# Side-chain swaps in a minibinder against ribosomal protein eS24

The target was eS24, a protein of the small ribosomal subunit, from an unclassified Candidatus Bathyarchaeota archaeon.

Target sequence: MELKHVTYRYNPLLERKEVYFEIDHSDVGSTPKRAEVRKLLAEHFGVEVGKVIVRKIETTTGTMVTRGEAHIYDSVEMAMFVEPDYILKRNQVITEEGEKAEEASEG

The site had two parts. One was a hydrophobic loop, Pro12 to Leu14, flanked by strands bearing Arg9, Glu15, Arg16 and Glu18. The other was a largely helical stretch from Glu77 to Leu88, with Met78 and Phe81 among acidic neighbours. The 68-residue minibinder met this surface with two helices.

Starting binder: DIEVFFDILGEYADAVGRATRLFRRAMRRLGDPRSPAGRRERRHFRRINRGMFARLRAYIRDFLRSQQ

All structures and binding outcomes here were computed, with nothing measured at the bench. Each variant was made from, and compared with, the working design, meaning the best so far.

## 1. R18T

With R18T, predicted affinity fell sharply. Arg18, on the binder's first helix, had rested against target Pro84, and the threonine variant could not be placed reliably. At this stage, the long side chain may have been needed to hold that edge of the interface.

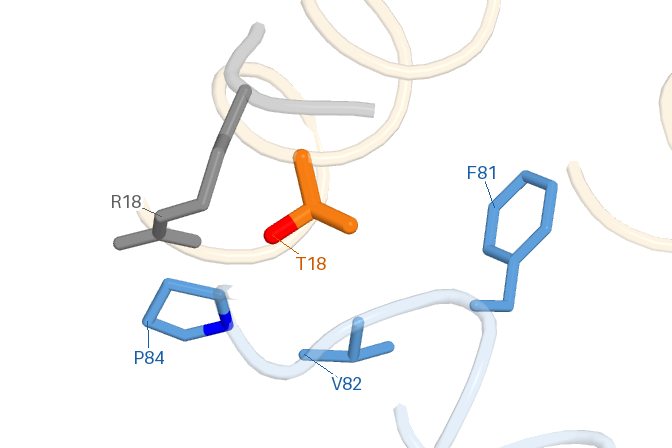
R18T, overlaid on the earlier pose near target Phe81, Val82 and Pro84, with the old side chain gray, the new one orange and target residues blue. In every panel, a dashed line is a polar contact in that particular model; the text goes by what most predictions agree on, which may be fewer bonds.

## 2. V4A

V4A left predicted binding essentially unchanged. Valine and alanine both only grazed target Arg9 from the start of the first helix, so there was apparently little to lose. Val4 stayed.

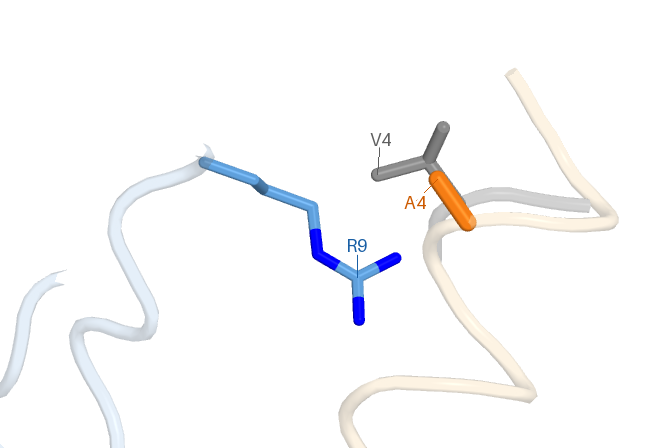
V4A beside target Arg9.

## 3. A19Y

A19Y was predicted to impair binding. Ala19 on the first helix had sat against target Phe81, whereas tyrosine gave no dependable complex. A spot that a methyl group already reached probably lacked room for a ring.

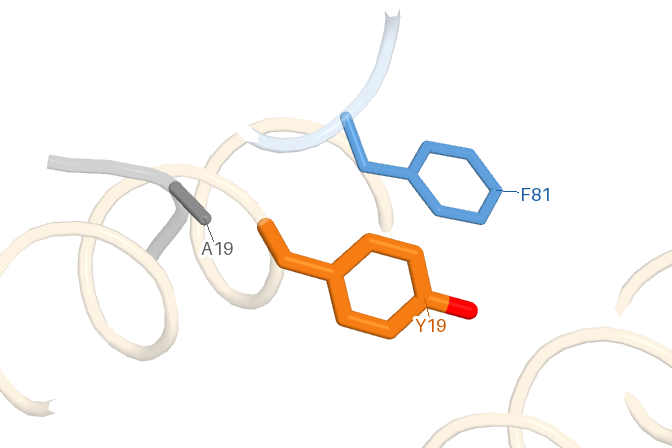
A19Y with target Phe81.

## 4. D7P

The D7P variant was less likely to bind, by the model. Binder Asp7 had formed a salt bridge with target Arg9, and the proline variant's placement was uncertain. Proline removes both the charge and a backbone hydrogen-bond donor, and I suspect the latter mattered more, by unsettling the first helix.

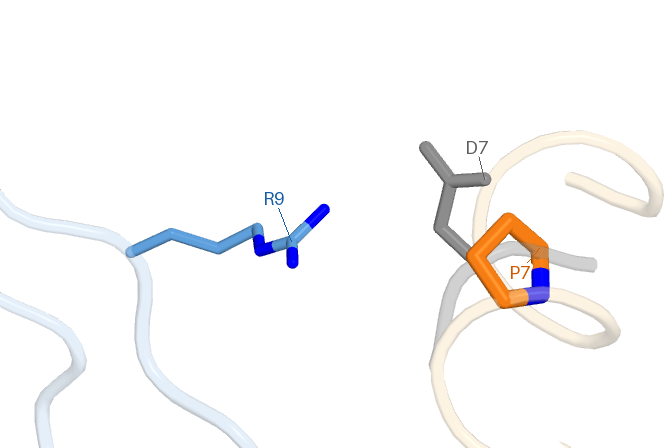
D7P next to target Arg9.

## 5. F45W

Predicted binding was reduced by F45W. Phe45, on the second helix, had lain against target Phe81. No convincing pose emerged with tryptophan, whose fused rings may have been too broad for the space.

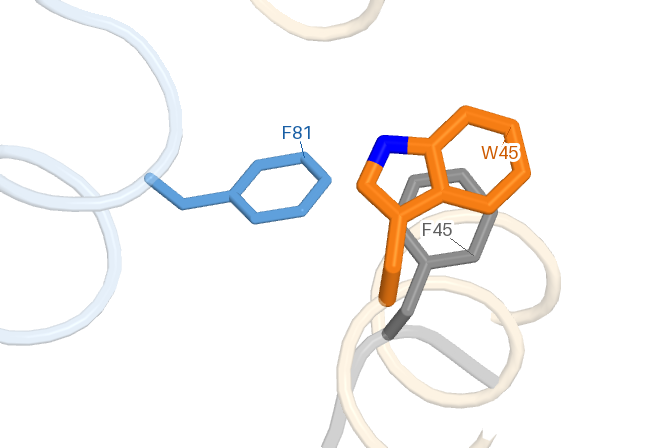
F45W near target Phe81.

## 6. F45Y

F45Y made no real difference to predicted affinity. Tyrosine kept the contact with target Phe81, suggesting that a single ring fitted with or without a hydroxyl. The working design retained phenylalanine.

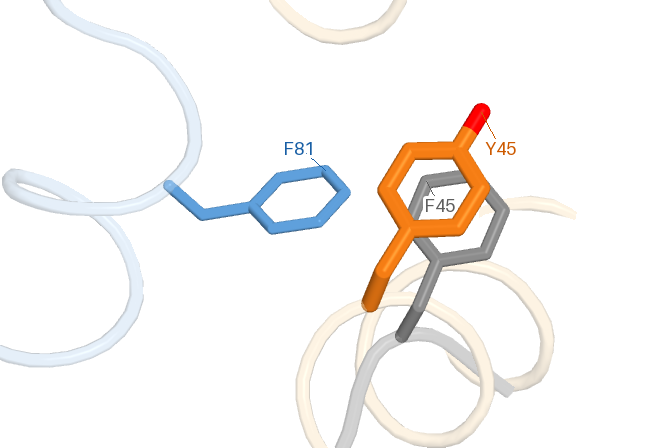
F45Y alongside target Phe81.

## 7. M52I

M52I was far inferior by the score. From the second helix, Met52 had nestled against target Met78 and Phe81; with isoleucine, the model found no trustworthy arrangement. A shorter, beta-branched side chain probably could not follow that surface as flexible methionine did.

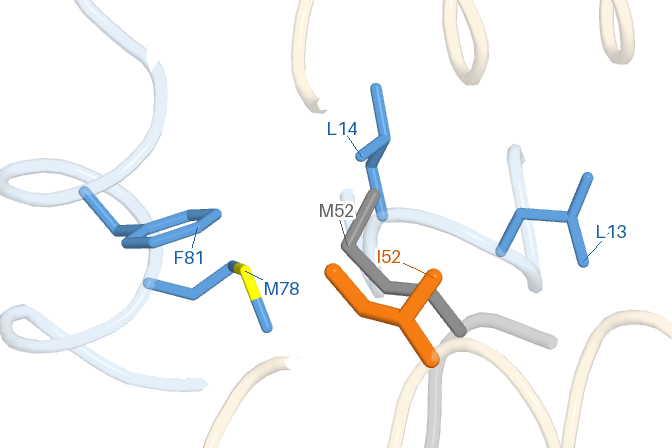
M52I among target Leu13, Leu14, Met78 and Phe81.

## 8. L22K

Predicted affinity rose greatly with L22K, which became the working design. Leu22, on the first helix, had made no consistent contact. Lysine hydrogen-bonded to the backbone of target Met80 and Glu83 and formed a salt bridge with Asp85, while binder Ala15 gained contact with target Val82. Carbonyls exposed at a helix end, with a carboxylate nearby, suit an ammonium group well, which likely explained the gain.

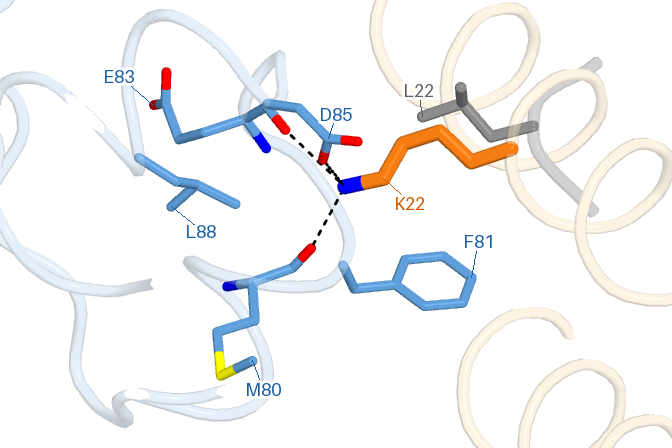
L22K with target Met80, Phe81, Glu83, Asp85 and Leu88.

## 9. Y12F

Y12F improved predicted binding and was carried forward. Either ring at this first-helix position lay against target Leu13, so the contacts alone did not explain the difference. Dropping the hydroxyl may have spared the cost of burying a polar group against a hydrophobic loop.

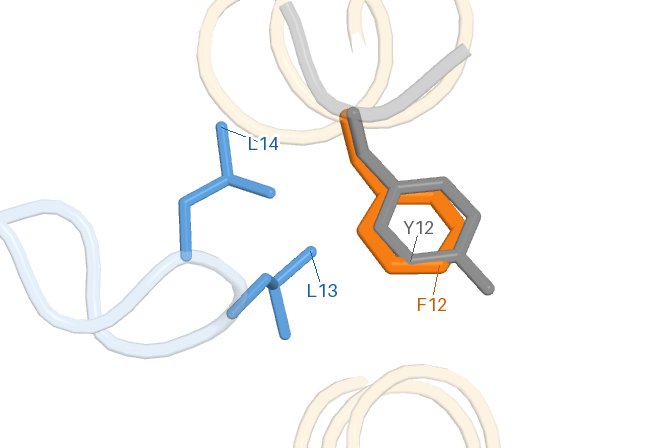
Y12F beside target Leu13 and Leu14.

## 10. H44K

Predicted binding was about the same after H44K, and the swap was not kept. In the working design, His44 on the second helix hydrogen-bonded to target Glu77, which lysine only brushed. Offering an opposite charge did not produce a salt bridge here.

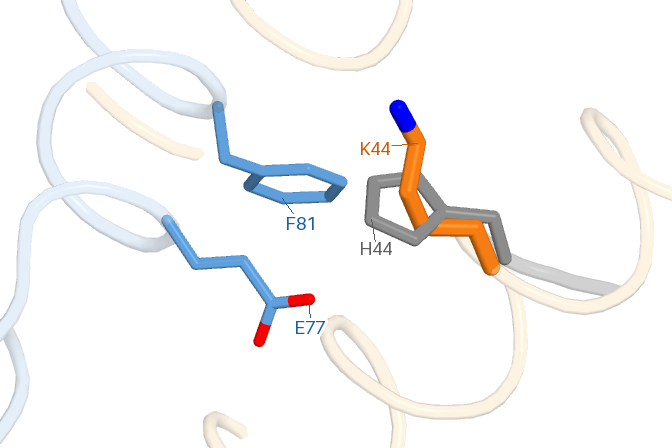
H44K near target Glu77 and Phe81.

## 11. I48V

I48V was level with the working design by the score. Ile48, on the second helix, touched target Glu77, Met78 and Phe81; valine lost Glu77 but held the hydrophobic partners, which were presumably the ones that counted. Isoleucine remained.

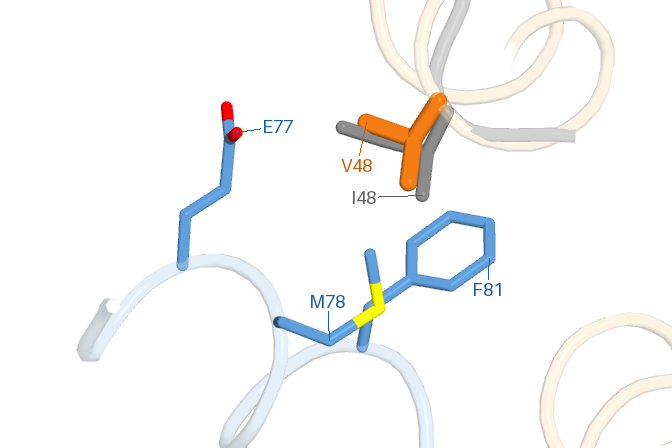
I48V with target Glu77, Met78 and Phe81.

## 12. A58V

A58V had no appreciable effect on predicted binding and was set aside. Neither residue at this second-helix position engaged the target consistently. Binder Leu56 picked up a contact with target Leu13, to no evident benefit.

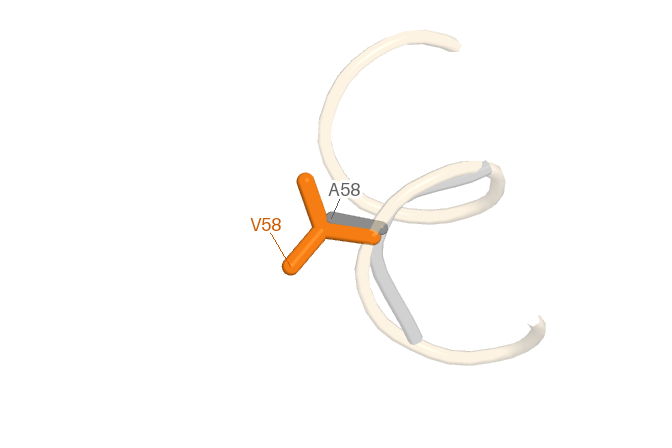
A58V, with no target residue close enough to draw.

## 13. Y59R

Y59R lowered predicted affinity. Tyr59, on the second helix, had covered target Pro12 and Leu13. Arginine gave up Pro12, although it still touched Leu13, hydrogen-bonded to its backbone and formed a salt bridge with Glu15.

Contacts also shifted elsewhere. Binder Phe12 reached target Leu14, and binder Phe53 and Leu56 reached target Phe81. Meanwhile binder Ile8, His44 and Phe45 lost their respective contacts with target Arg9, Glu77 and Phe81. The new polar bonds seemed to come at the price of a less favourable overall seating.

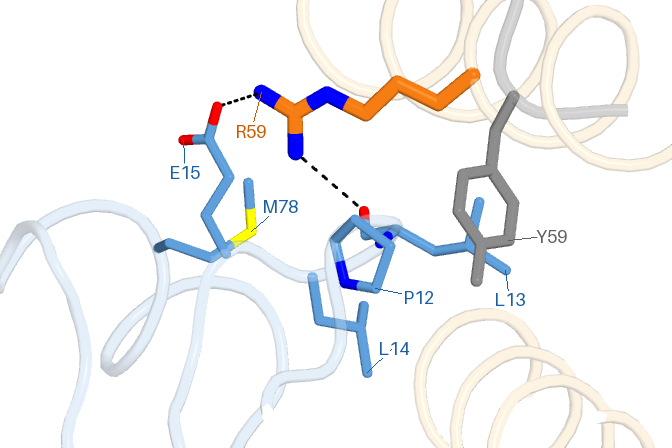
Y59R, with the old binder overlaid on the new pose, near target Pro12, Leu13, Leu14, Glu15 and Met78.

## 14. R18T

R18T, now on a binder carrying L22K+Y12F, was predicted to improve binding and joined the working design. Binder Arg18 had touched target Pro84 and hydrogen-bonded to the Val82 backbone, but it also lay close to the target's own Arg55. Threonine kept the Pro84 contact while shedding both the hydrogen bond and the like-charge pairing, and binder Glu11 gained packing against target Glu18.

The same swap had been far inferior by the score in the starting design. Plausibly, once Lys22 anchored this edge, arginine's grip became dispensable and its repulsion worth removing.

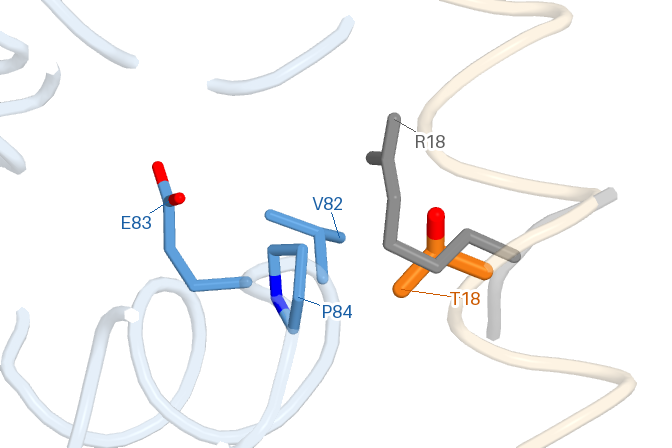
R18T beside target Val82, Glu83 and Pro84.

## 15. F45Y

Repeated on the updated working design, F45Y again left predicted binding unchanged. Both rings met target Phe81, and the hydroxyl added no new contact. Binder Phe45 stayed.

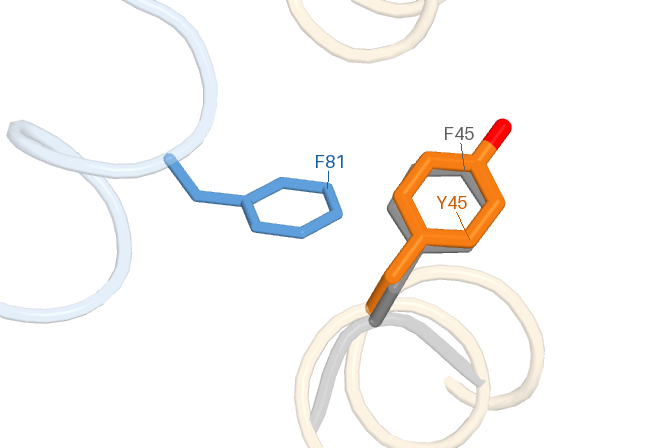
F45Y next to target Phe81.

## 16. D7L

Predicted affinity held steady with D7L, which was not adopted. Leucine traded the salt bridge to target Arg9 for packing against the same residue. The charge thus looked dispensable, supporting a backbone explanation for the proline result, though the background had changed since.

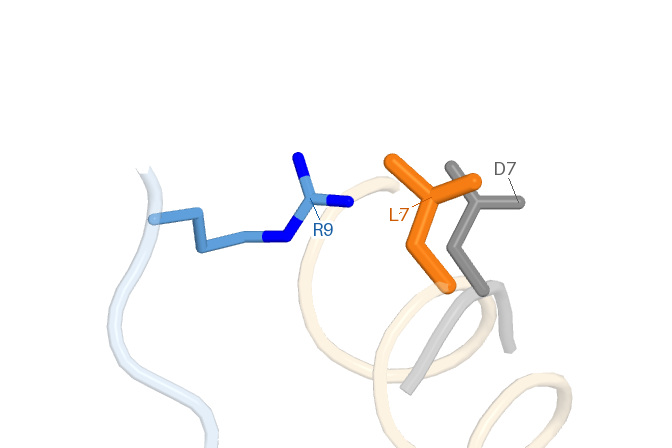
D7L with target Arg9.

## 17. A19S

By the model, the A19S variant was about as likely to bind as the working design. Serine sat against target Phe81 just as alanine had. Taken with the tyrosine result, this suggested that size mattered more than polarity here. Alanine was retained.

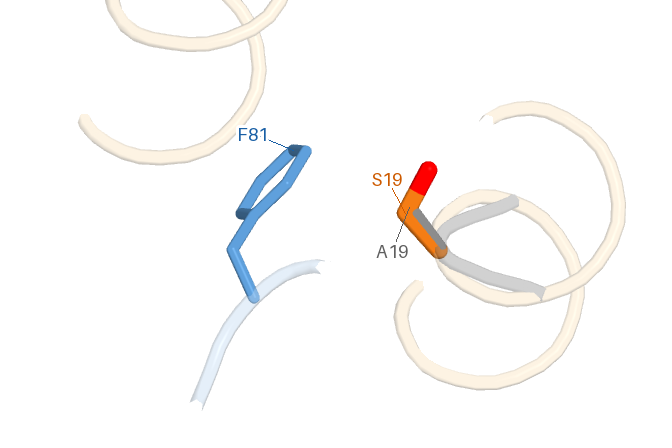
A19S near target Phe81.

## 18. E11M

E11M was neutral by the score and was not kept. Glu11, on the first helix, had a salt bridge with target Arg16 but also pressed against the like-charged Glu18. Methionine kept only the Glu18 packing, so the lost attraction and the relieved repulsion may have cancelled.

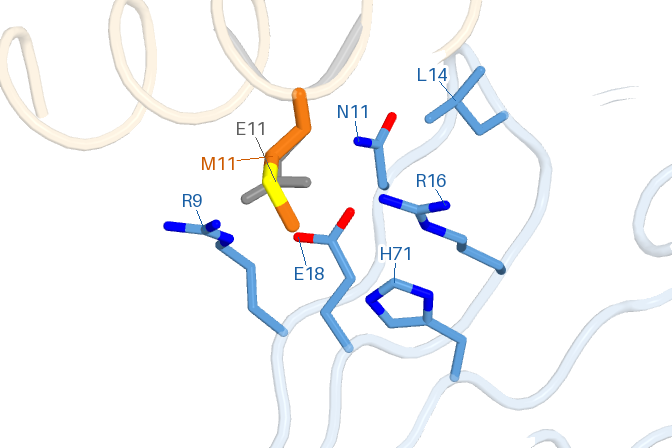
E11M among target Arg9, Asn11, Leu14, Arg16, Glu18 and His71.

## The final design and what this target favours

The best design overall carried L22K+Y12F+R18T. Its predicted binding was greatly improved over the start, and its interface was modelled with confidence.

Final binder: DIEVFFDILGEFADAVGTATRKFRRAMRRLGDPRSPAGRRERRHFRRINRGMFARLRAYIRDFLRSQQ

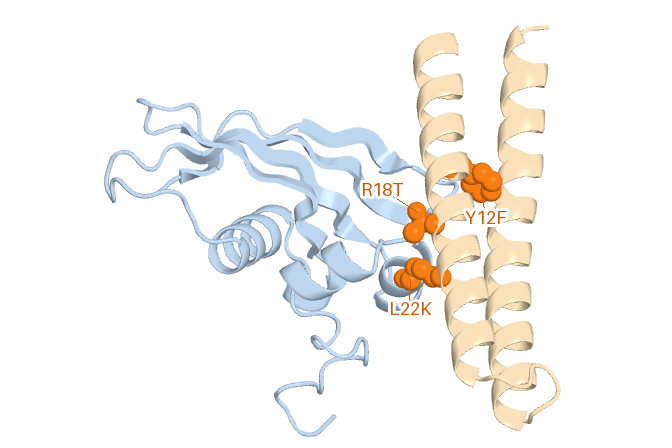
The whole final complex, with the target pale blue, the binder pale orange and the side chains changed by L22K+Y12F+R18T as orange spheres.

The predictions favoured hydrophobic cover over both parts of the site. Binder Ile8, Phe12 and Tyr59 met the loop around target Leu13, with phenylalanine preferred to tyrosine at binder position 12. Around target Phe81, the binder did well with a small residue at 19, a single aromatic ring at 45, isoleucine or valine at 48, and methionine at 52.

Among polar contacts, the clearest preference was for lysine at binder position 22, reaching target Asp85 and the nearby backbone. With Lys22 and Phe12 present, threonine was favoured over arginine at 18. The salt bridges from binder positions 7 and 11 were replaceable, while those from binder Arg47 and Arg55 to target Glu77 and Glu15 went untested.

The swaps to avoid in the binder, by these predictions, were proline at 7, a bulky ring at 19, tryptophan at 45, isoleucine at 52 and arginine at 59.